A phenylalanine sits on an accessible strand of the bacterial flagellar FlbD family protein, next to a helix bearing both hydrophobic and charged side chains. This is the site for a 91-residue minibinder. Every structure and binding outcome described here is computed, not measured.

Target sequence: MIPVTRLNGVPIHVNAEMIVFVEATPDTVISLANGDRVVVRETPQSVVDAVIAYRRAIHNWQPQVGSADTSNDEPSRVPNPGARRA

Starting binder: SHIIIDLGGVAMFFNRIEERVRERAREEGISNIDRFMREAERYMDENLDRMFYELLERGEGAESRRDAIRITRAFQAEMADEIFEAVKAAN

A model of the two together, with the target as the first chain:
């Protein structure tokens, strides 16, 4: 889920997996796979930034451990290692 | 300014790139595909911002949704080639 703001200021969350098109003409419209469209205050770049953060969050969740529960191990679950890149 | 970007669903966007890398790795006889793909995913994670910002820039040139689809597919193919070559060179 990524946070966006409707034009009237109401905050909502959008399922990033459902985002198909992001258009700005000039308002930003997010087109979803179910046919819904959401007009938001965020710029296309801000929406893309949220998609990047989403991808990193789910990617860091995927360590497929091949072994049983090893207690109290602290794998590198860094939520935002790439946030410093432009 | 006008921007149109086709993400096609975020998971599908990445799956299309990954599948192209995997197909090429099979065709070129990479011996450990699973390891190759893990390195490809690391490369994508390290370059995620650049990839999306390049797609944003190309979306400024899109004049229709069909055009945006065409742009995204070309970009995905380019990224798959870049990833393949980078991971192969590192081995």
């Amino acid at each position: 889920m990524i946070p966006v703001t409707r034009l009237n200021g109401v905050p909502i969350h959008v399922n990033a997996e459902m985002i198909v098109f992001v258009e700005a003409t000039p308002d930003t419209v997010i087109s979803l796979a179910n046919g819904d469209r959401v007009v938001v205050r965020e710029t296309p770049q801000s929406v893309v930034d949220a998609v990047i953060a989403y991808r990193r969050a789910i990617h860091n969740w995927q360590p497929q451990v091949g072994s049983a529960d090893t207690s109290n191990d602290e794998p590198s679950r860094v939520p935002n290692p790439g946030a410093r890149r432009a | 300014s006008h921007i149109i970007i086709d993400l096609g669903g975020v998971a599908m966007f990445f799956n299309r790139i990954e599948e192209r890398v995997r197909e090429r790795a099979r065709e070129e006889g990479i011996s450990n595909i699973d390891r190759f793909m893990r390195e490809a995913e690391r490369y994508m994670d390290e370059n995620l911002d650049r990839m999306f910002y390049e797609l944003l820039e190309r979306g400024e040139g899109a004049e229709s949704r069909r055009d945006a689809i065409r742009i995204t597919r070309a970009f995905q193919a380019e990224m798959a080639d870049e990833i393949f070559e980078a991971v192969k060179a590192a081995n």

The binder's residues 3 to 9 pair, backbone to backbone, with the target's stretch from Ile19 to Ala24, which includes that phenylalanine, Phe21. Binder Val10, Phe14, Leu48, Phe52, Tyr53 and Leu56 lie against the target helix. Each step makes replacements in the parent sequence, meaning the best design so far, and is compared with it.

What do I4F in the binder's strand and L48Y in its second helix do?

Result: The design ranks far lower. In the parent, Ile4 rests on target Glu23, and Leu48 on target Ile52, Arg55 and Arg56. The variant cannot be placed reliably, so no new contacts explain the drop.

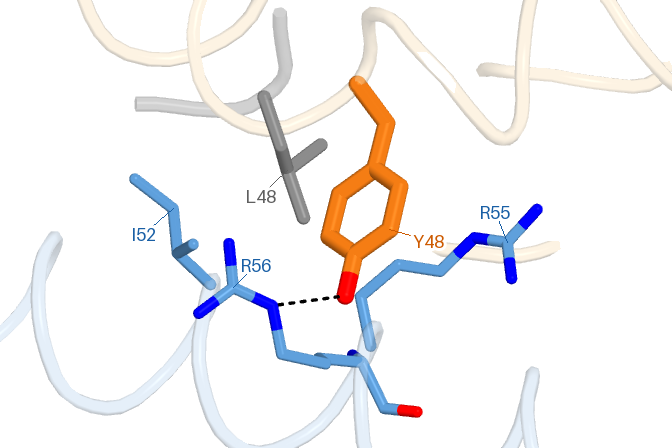
L48Y beside target Ile52, Arg55 and Arg56, with the old side chain gray, the new one orange and target residues blue. Throughout, dashed lines are the polar contacts of just the one model drawn; a bond that most other predictions lack is treated as absent in the text.

How do H2R and L7Y, flanking the binder's strand, fare?

Result: Predicted binding is reduced. Arg2 touches target Thr25 as histidine did. Tyr7 keeps leucine's backbone hydrogen bond to target Val20 and adds contact with Val22, so the contacts leave the decline unexplained.

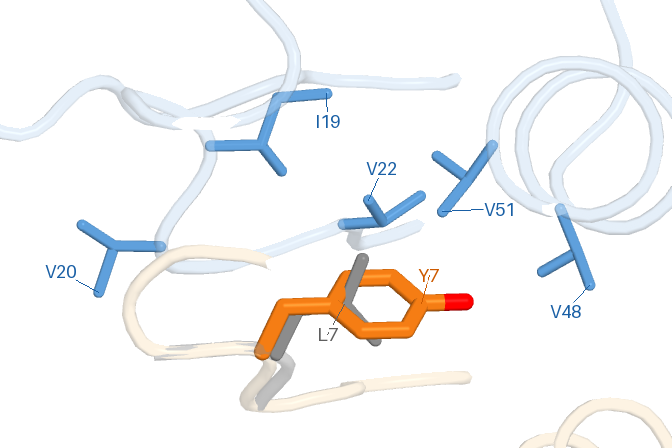
L7Y among target Val20, Val22, Val48 and Val51.

What about E41D and D45Y in the second helix?

Result: The rank is essentially unchanged. Asp41 hydrogen-bonds to target His59, which Glu41 only grazed. Tyr45 trades aspartate's hydrogen bond to His59 for packing against target Arg55 and His59 and hydrogen bonds to Arg55 and Arg56. Neither replacement is kept.

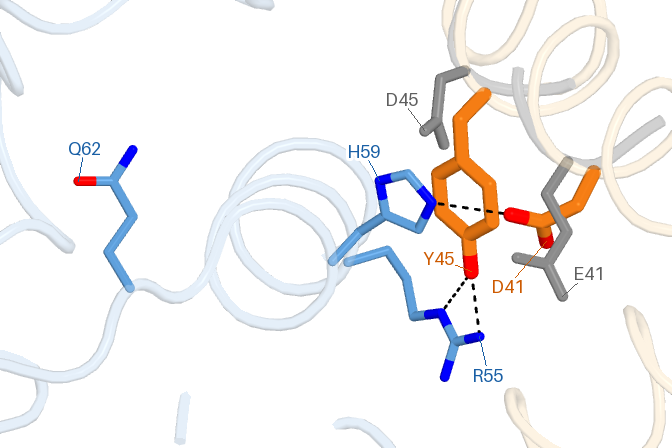
D45Y and E41D near target Arg55 and His59.

What happens when I4F is paired with S1W at the binder's tip?

Result: It comes out behind in the prediction. Position 1 still only brushes target Ala24, and Phe4 still meets target Glu23. Strand pairing changes, which may be the cost: binder Ile3 switches from target Ala24 to Glu23, and binder Gly8 loses its bond to target Val20.

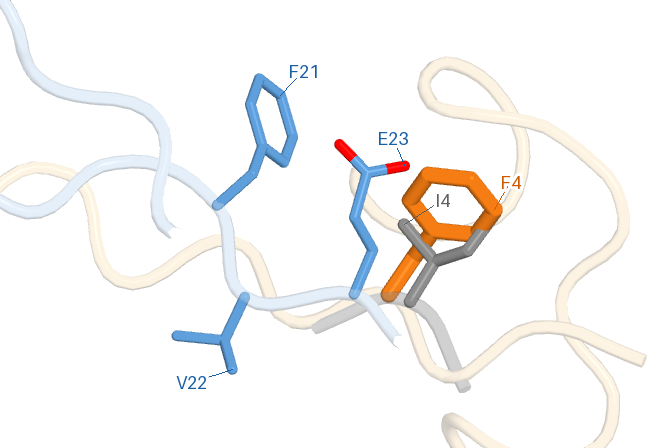
I4F beside target Phe21, Val22 and Glu23.

How does the strand region take the charges of H2D and I4K?

Result: They are expected to hurt badly. Asp2 loosens histidine's contact with target Thr25. Lys4 lies against target Phe21 as well as Glu23, but forms no salt bridge, so the new charges may lack compensating partners.

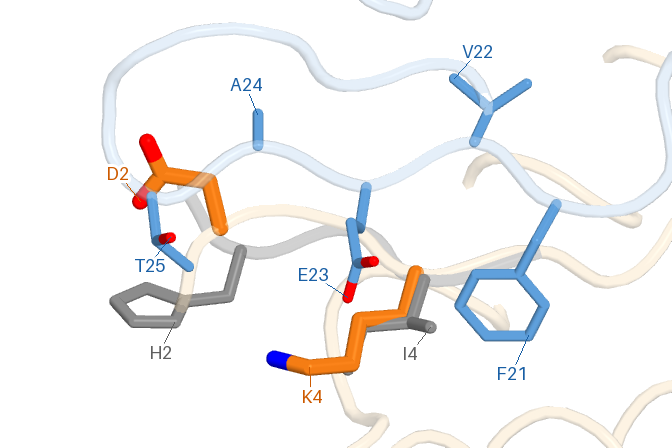
I4K and H2D along target Phe21 to Thr25.

What follows from V10M and F14S in the first helix?

Result: Predicted binding is greatly reduced. Met10 keeps target Val51 but leaves Ala16 for Arg55, while Ser14 hardly reaches Arg55, where phenylalanine used to rest. Binder Leu48 and Phe52 also lose contacts, suggesting that the helices pack as a unit.

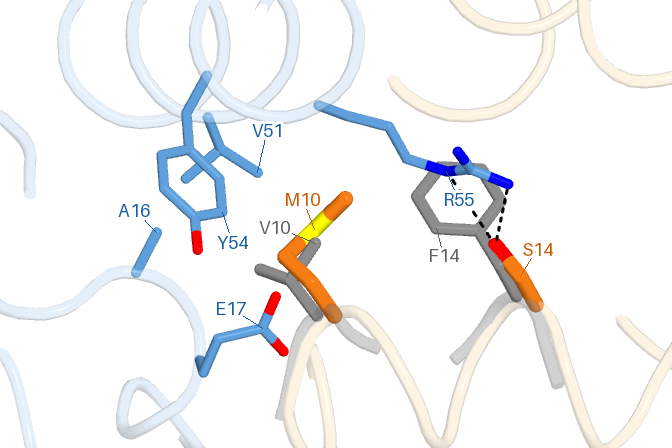
V10M and F14S with target Ala16, Val51 and Arg55.

Do D6T in the strand and E46L in the second helix make a difference?

Result: The design ranks about level, and the parent stays. Thr6 retains aspartate's contact with target Phe21 and adds a hydrogen bond to the backbone of Val20. Position 46 makes no lasting target contact either way.

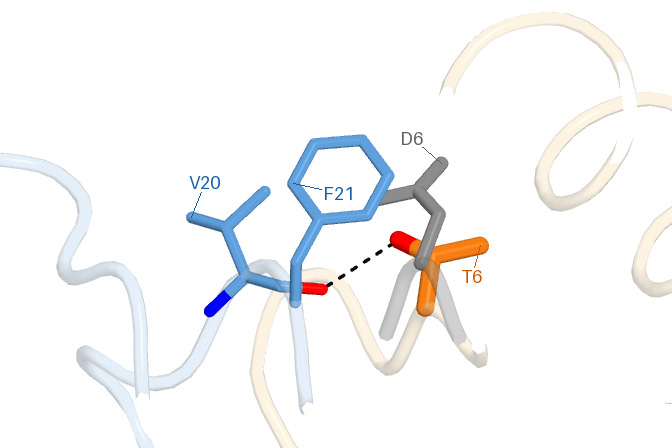
D6T next to target Val20 and Phe21.

What if L48V shrinks one second-helix leucine while L56F enlarges another?

Result: The pair falls far behind in the prediction. Val48 keeps target Arg55 and Arg56 but loses Ile52, while Phe56 adds target Val48 to Pro44 and Gln45. The lost hydrophobic contact may outweigh the new one, though the replacements are not tested separately.

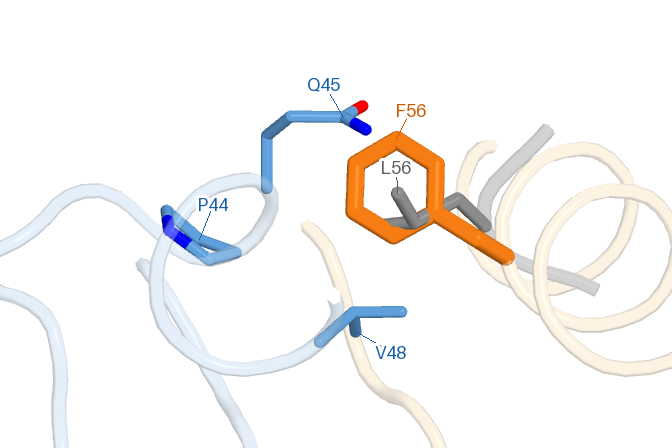
L56F against target Pro44, Gln45 and Val48.

Where do I5L in the strand and K88R in the third helix land?

Result: Predicted binding is about unchanged, and neither is adopted. Position 5 bonds to target Val22 through its backbone, which leucine supplies as readily as isoleucine. Position 88 has no persistent target partner.

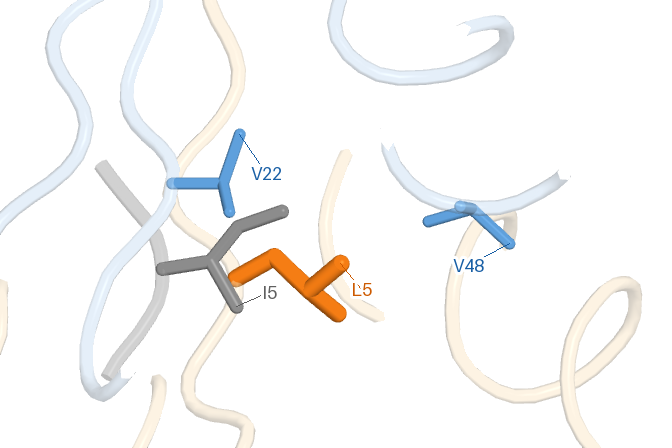
I5L near target Val22 and Val48.

What comes of making two hydrophobic positions polar with I3N and F52K?

Result: The design ranks lower. Asn3 keeps its backbone bond to target Ala24 but loses Pro44. Lys52, in the second helix, gains a salt bridge to target Asp49 but gives up Val48 and Val51, and binder Tyr53 loses hold of that aspartate. An ion pair seems a poor substitute for this nonpolar packing.

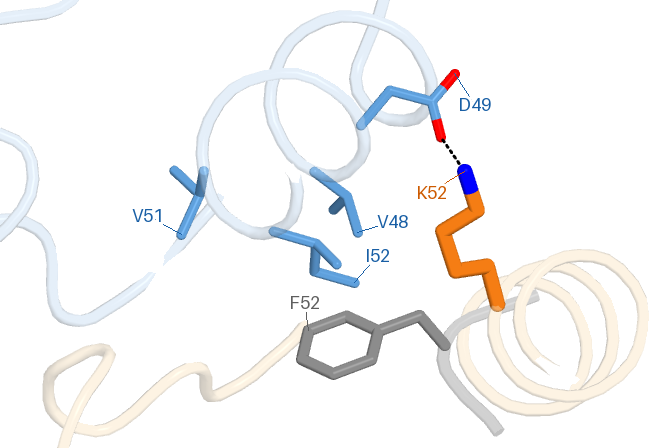
F52K facing target Val48, Asp49, Val51 and Ile52.

How does the interface respond to the aromatics of G8F and L48W?

Result: It ranks much lower. Phe8 preserves the loop's backbone bond to target Val20. Trp48 keeps only Arg55 among leucine's target partners, and binder Phe52 loses target Val48 and Val51, as though the bulky ring props the helices apart.

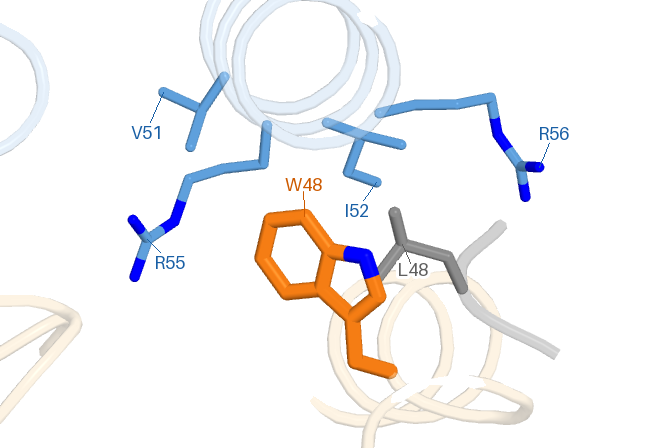
L48W beside target Ile52, Arg55 and Arg56.

What is the effect of I3K with D45S?

Result: The combination is expected to hurt severely. Lys3 stays paired with target Ala24, but both it and binder Leu56 lose target Pro44. Ser45 lacks aspartate's hydrogen bond to target His59. Both polar replacements at position 3 shed Pro44, hinting that it prefers a nonpolar neighbour.

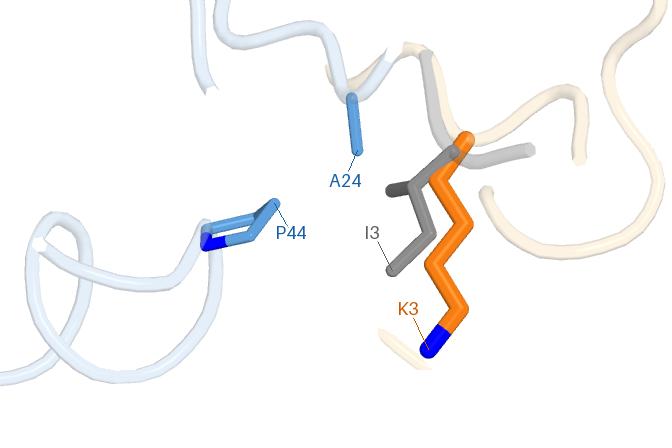
I3K with target Ala24 and Pro44.

How do I4T and Y53M compare with the parent sequence?

Result: They come out behind in the prediction. Thr4 still touches target Glu23. Met53, in the second helix, loses tyrosine's packing against target Val48, Asp49 and Ile52 and its hydrogen bond to Asp49, a plausible source of the decline.

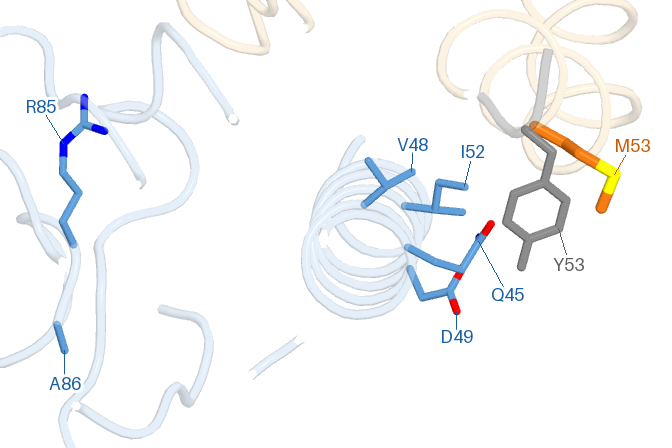
Y53M near target Gln45, Val48, Asp49 and Ile52.

What happens when D45I and D49R replace two second-helix aspartates?

Result: The design ranks far higher and becomes the parent sequence. Ile45 exchanges a hydrogen bond to target His59 for packing against Ile52 and Arg56. Binder position 49 leaves those same two residues, giving up a salt bridge with Arg56 for one with the target's own Asp49.

The binder also shifts, bringing its Ile4, Ile5 and Leu7 against target Phe21, Val22 and Ile19, respectively. Added hydrophobic contact and the new charge pairing may both contribute, but neither replacement is isolated.

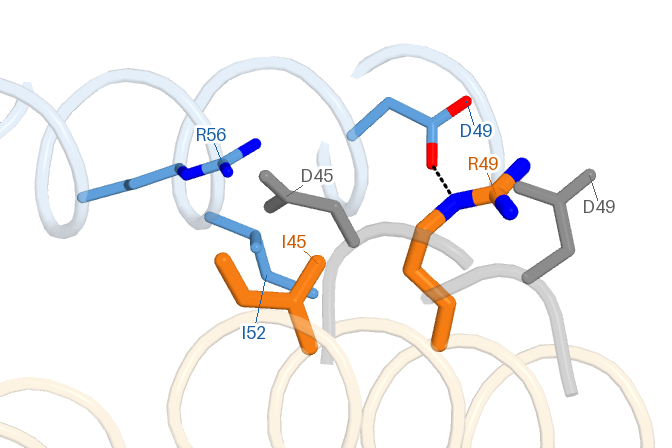
D45I and D49R with target Asp49, Ile52 and Arg56, the old binder laid onto the new pose.

On this parent, what do L7V in the loop and I17W in the first helix do?

Result: Predicted binding is reduced. The shorter Val7 keeps target Ile19, Val22 and Val51 but misses Val48. Trp17 loses isoleucine's contact with target Trp61, as do binder Glu18 and Met37 in the shifted pose. Either loss could matter.

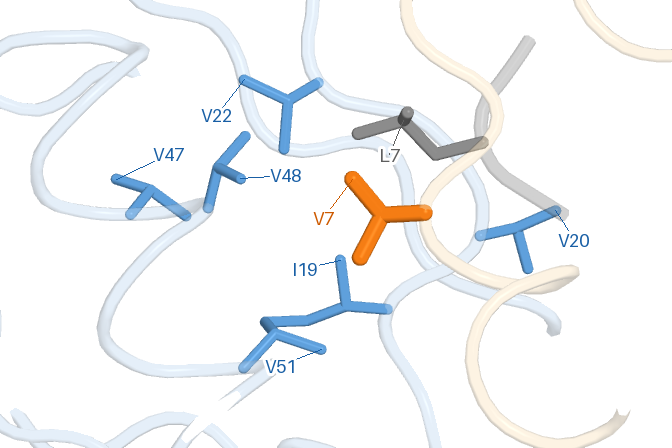
L7V among target Ile19, Val22, Val48 and Val51.

And D6Y in the strand, with E27R in the first helix?

Result: This pair comes out ahead in the prediction, and both are carried forward. Tyr6 covers target Val20 as well as Phe21, where aspartate met only Phe21. Position 27 has no stable target contact before or after, so the ring on this hydrophobic patch is the likelier cause. The pose moves again, restoring binder Ile3 to target Pro44 while releasing the packing recently gained by binder Ile4, Ile5 and Leu7.

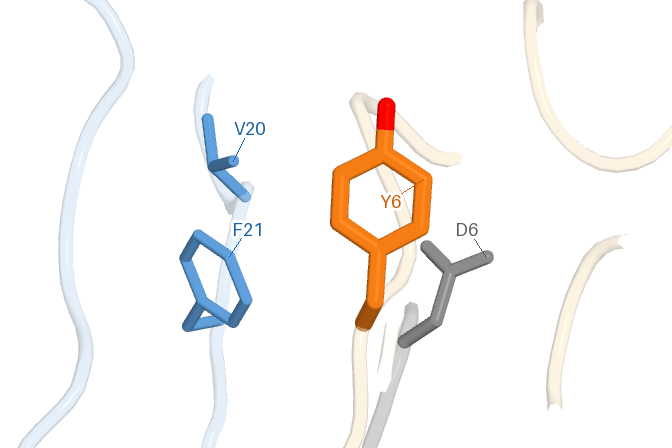
D6Y against target Val20 and Phe21.

How does I5L behave here, joined by E19N in the first helix?

Result: The rank holds about steady, so the parent remains. Leu5 adds packing to its backbone bond with target Val22, without evident benefit. Binder position 19 engages the target in neither form.

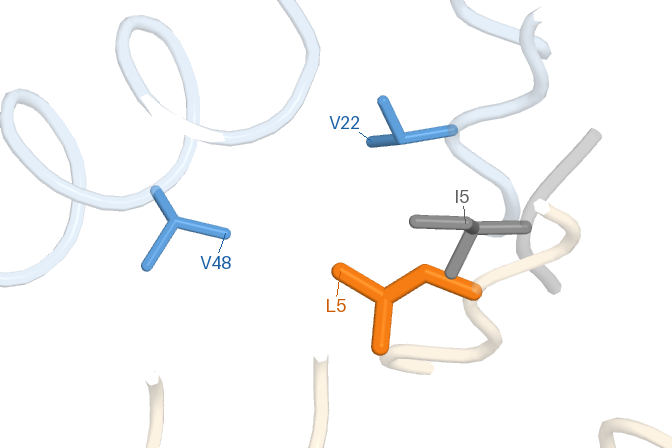
I5L beside target Val22 and Val48.

What do V10S and A11D bring to the start of the first helix?

Result: They are expected to hurt. Ser10 gains a backbone bond to target Glu17 but loses valine's packing against Ala16, Val51 and Tyr54. Asp11 loses alanine's backbone bond to Glu17, perhaps because the two acids repel.

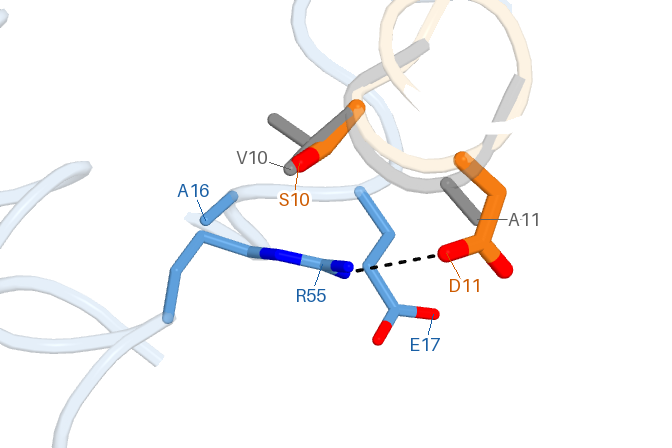
V10S and A11D with target Ala16, Glu17 and Arg55, the old binder laid onto the new pose.

The best design overall carries D6Y, E27R, D45I and D49R. It ranks far higher than the start, and its interface is predicted with confidence.

Final binder: SHIIIYLGGVAMFFNRIEERVRERARREGISNIDRFMREAERYMIENLRRMFYELLERGEGAESRRDAIRITRAFQAEMADEIFEAVKAAN

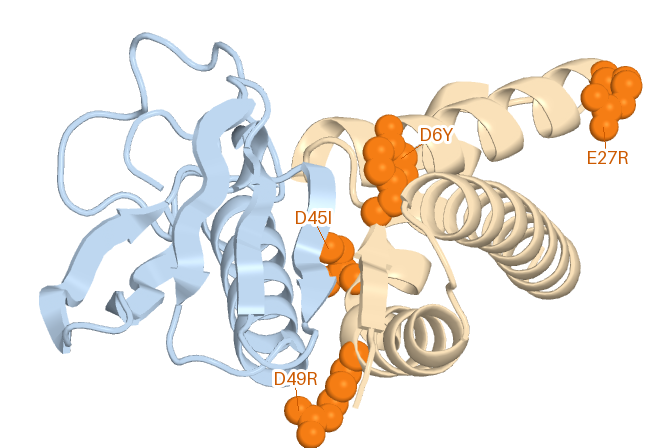
The final complex, with the target pale blue, the binder pale orange and the side chains changed from the start as orange spheres.

For this target, the predictions favor a binder that pairs its backbone with target Ile19 to Ala24 and covers the adjacent helix with well-fitted hydrophobic side chains. Along the binder's strand, that means a nonpolar residue at 3 for target Pro44, isoleucine or leucine at 5, and tyrosine at 6 over target Val20 and Phe21. Binder Val10, Phe14, Leu48, Phe52 and Leu56 carry the helical packing, with Tyr53 adding hydrogen bonds to target Gln45 and Asp49.

They also favor binder Ile45 and Arg49 together, although the Arg49 salt bridge is absent from the final pose. There, binder Glu18 and Glu41 pair with target Arg55, and binder Arg65 with target Glu23.

Because replacements come in pairs, the warnings are inferences. The predictions disfavor resizing binder Leu48 or Leu7, replacing Ile4, Val10 or Tyr53 with the residues tried, and putting polar side chains at 3, 14 or 52. A new hydrogen bond or salt bridge does not appear to repay lost hydrophobic packing in the core of this interface.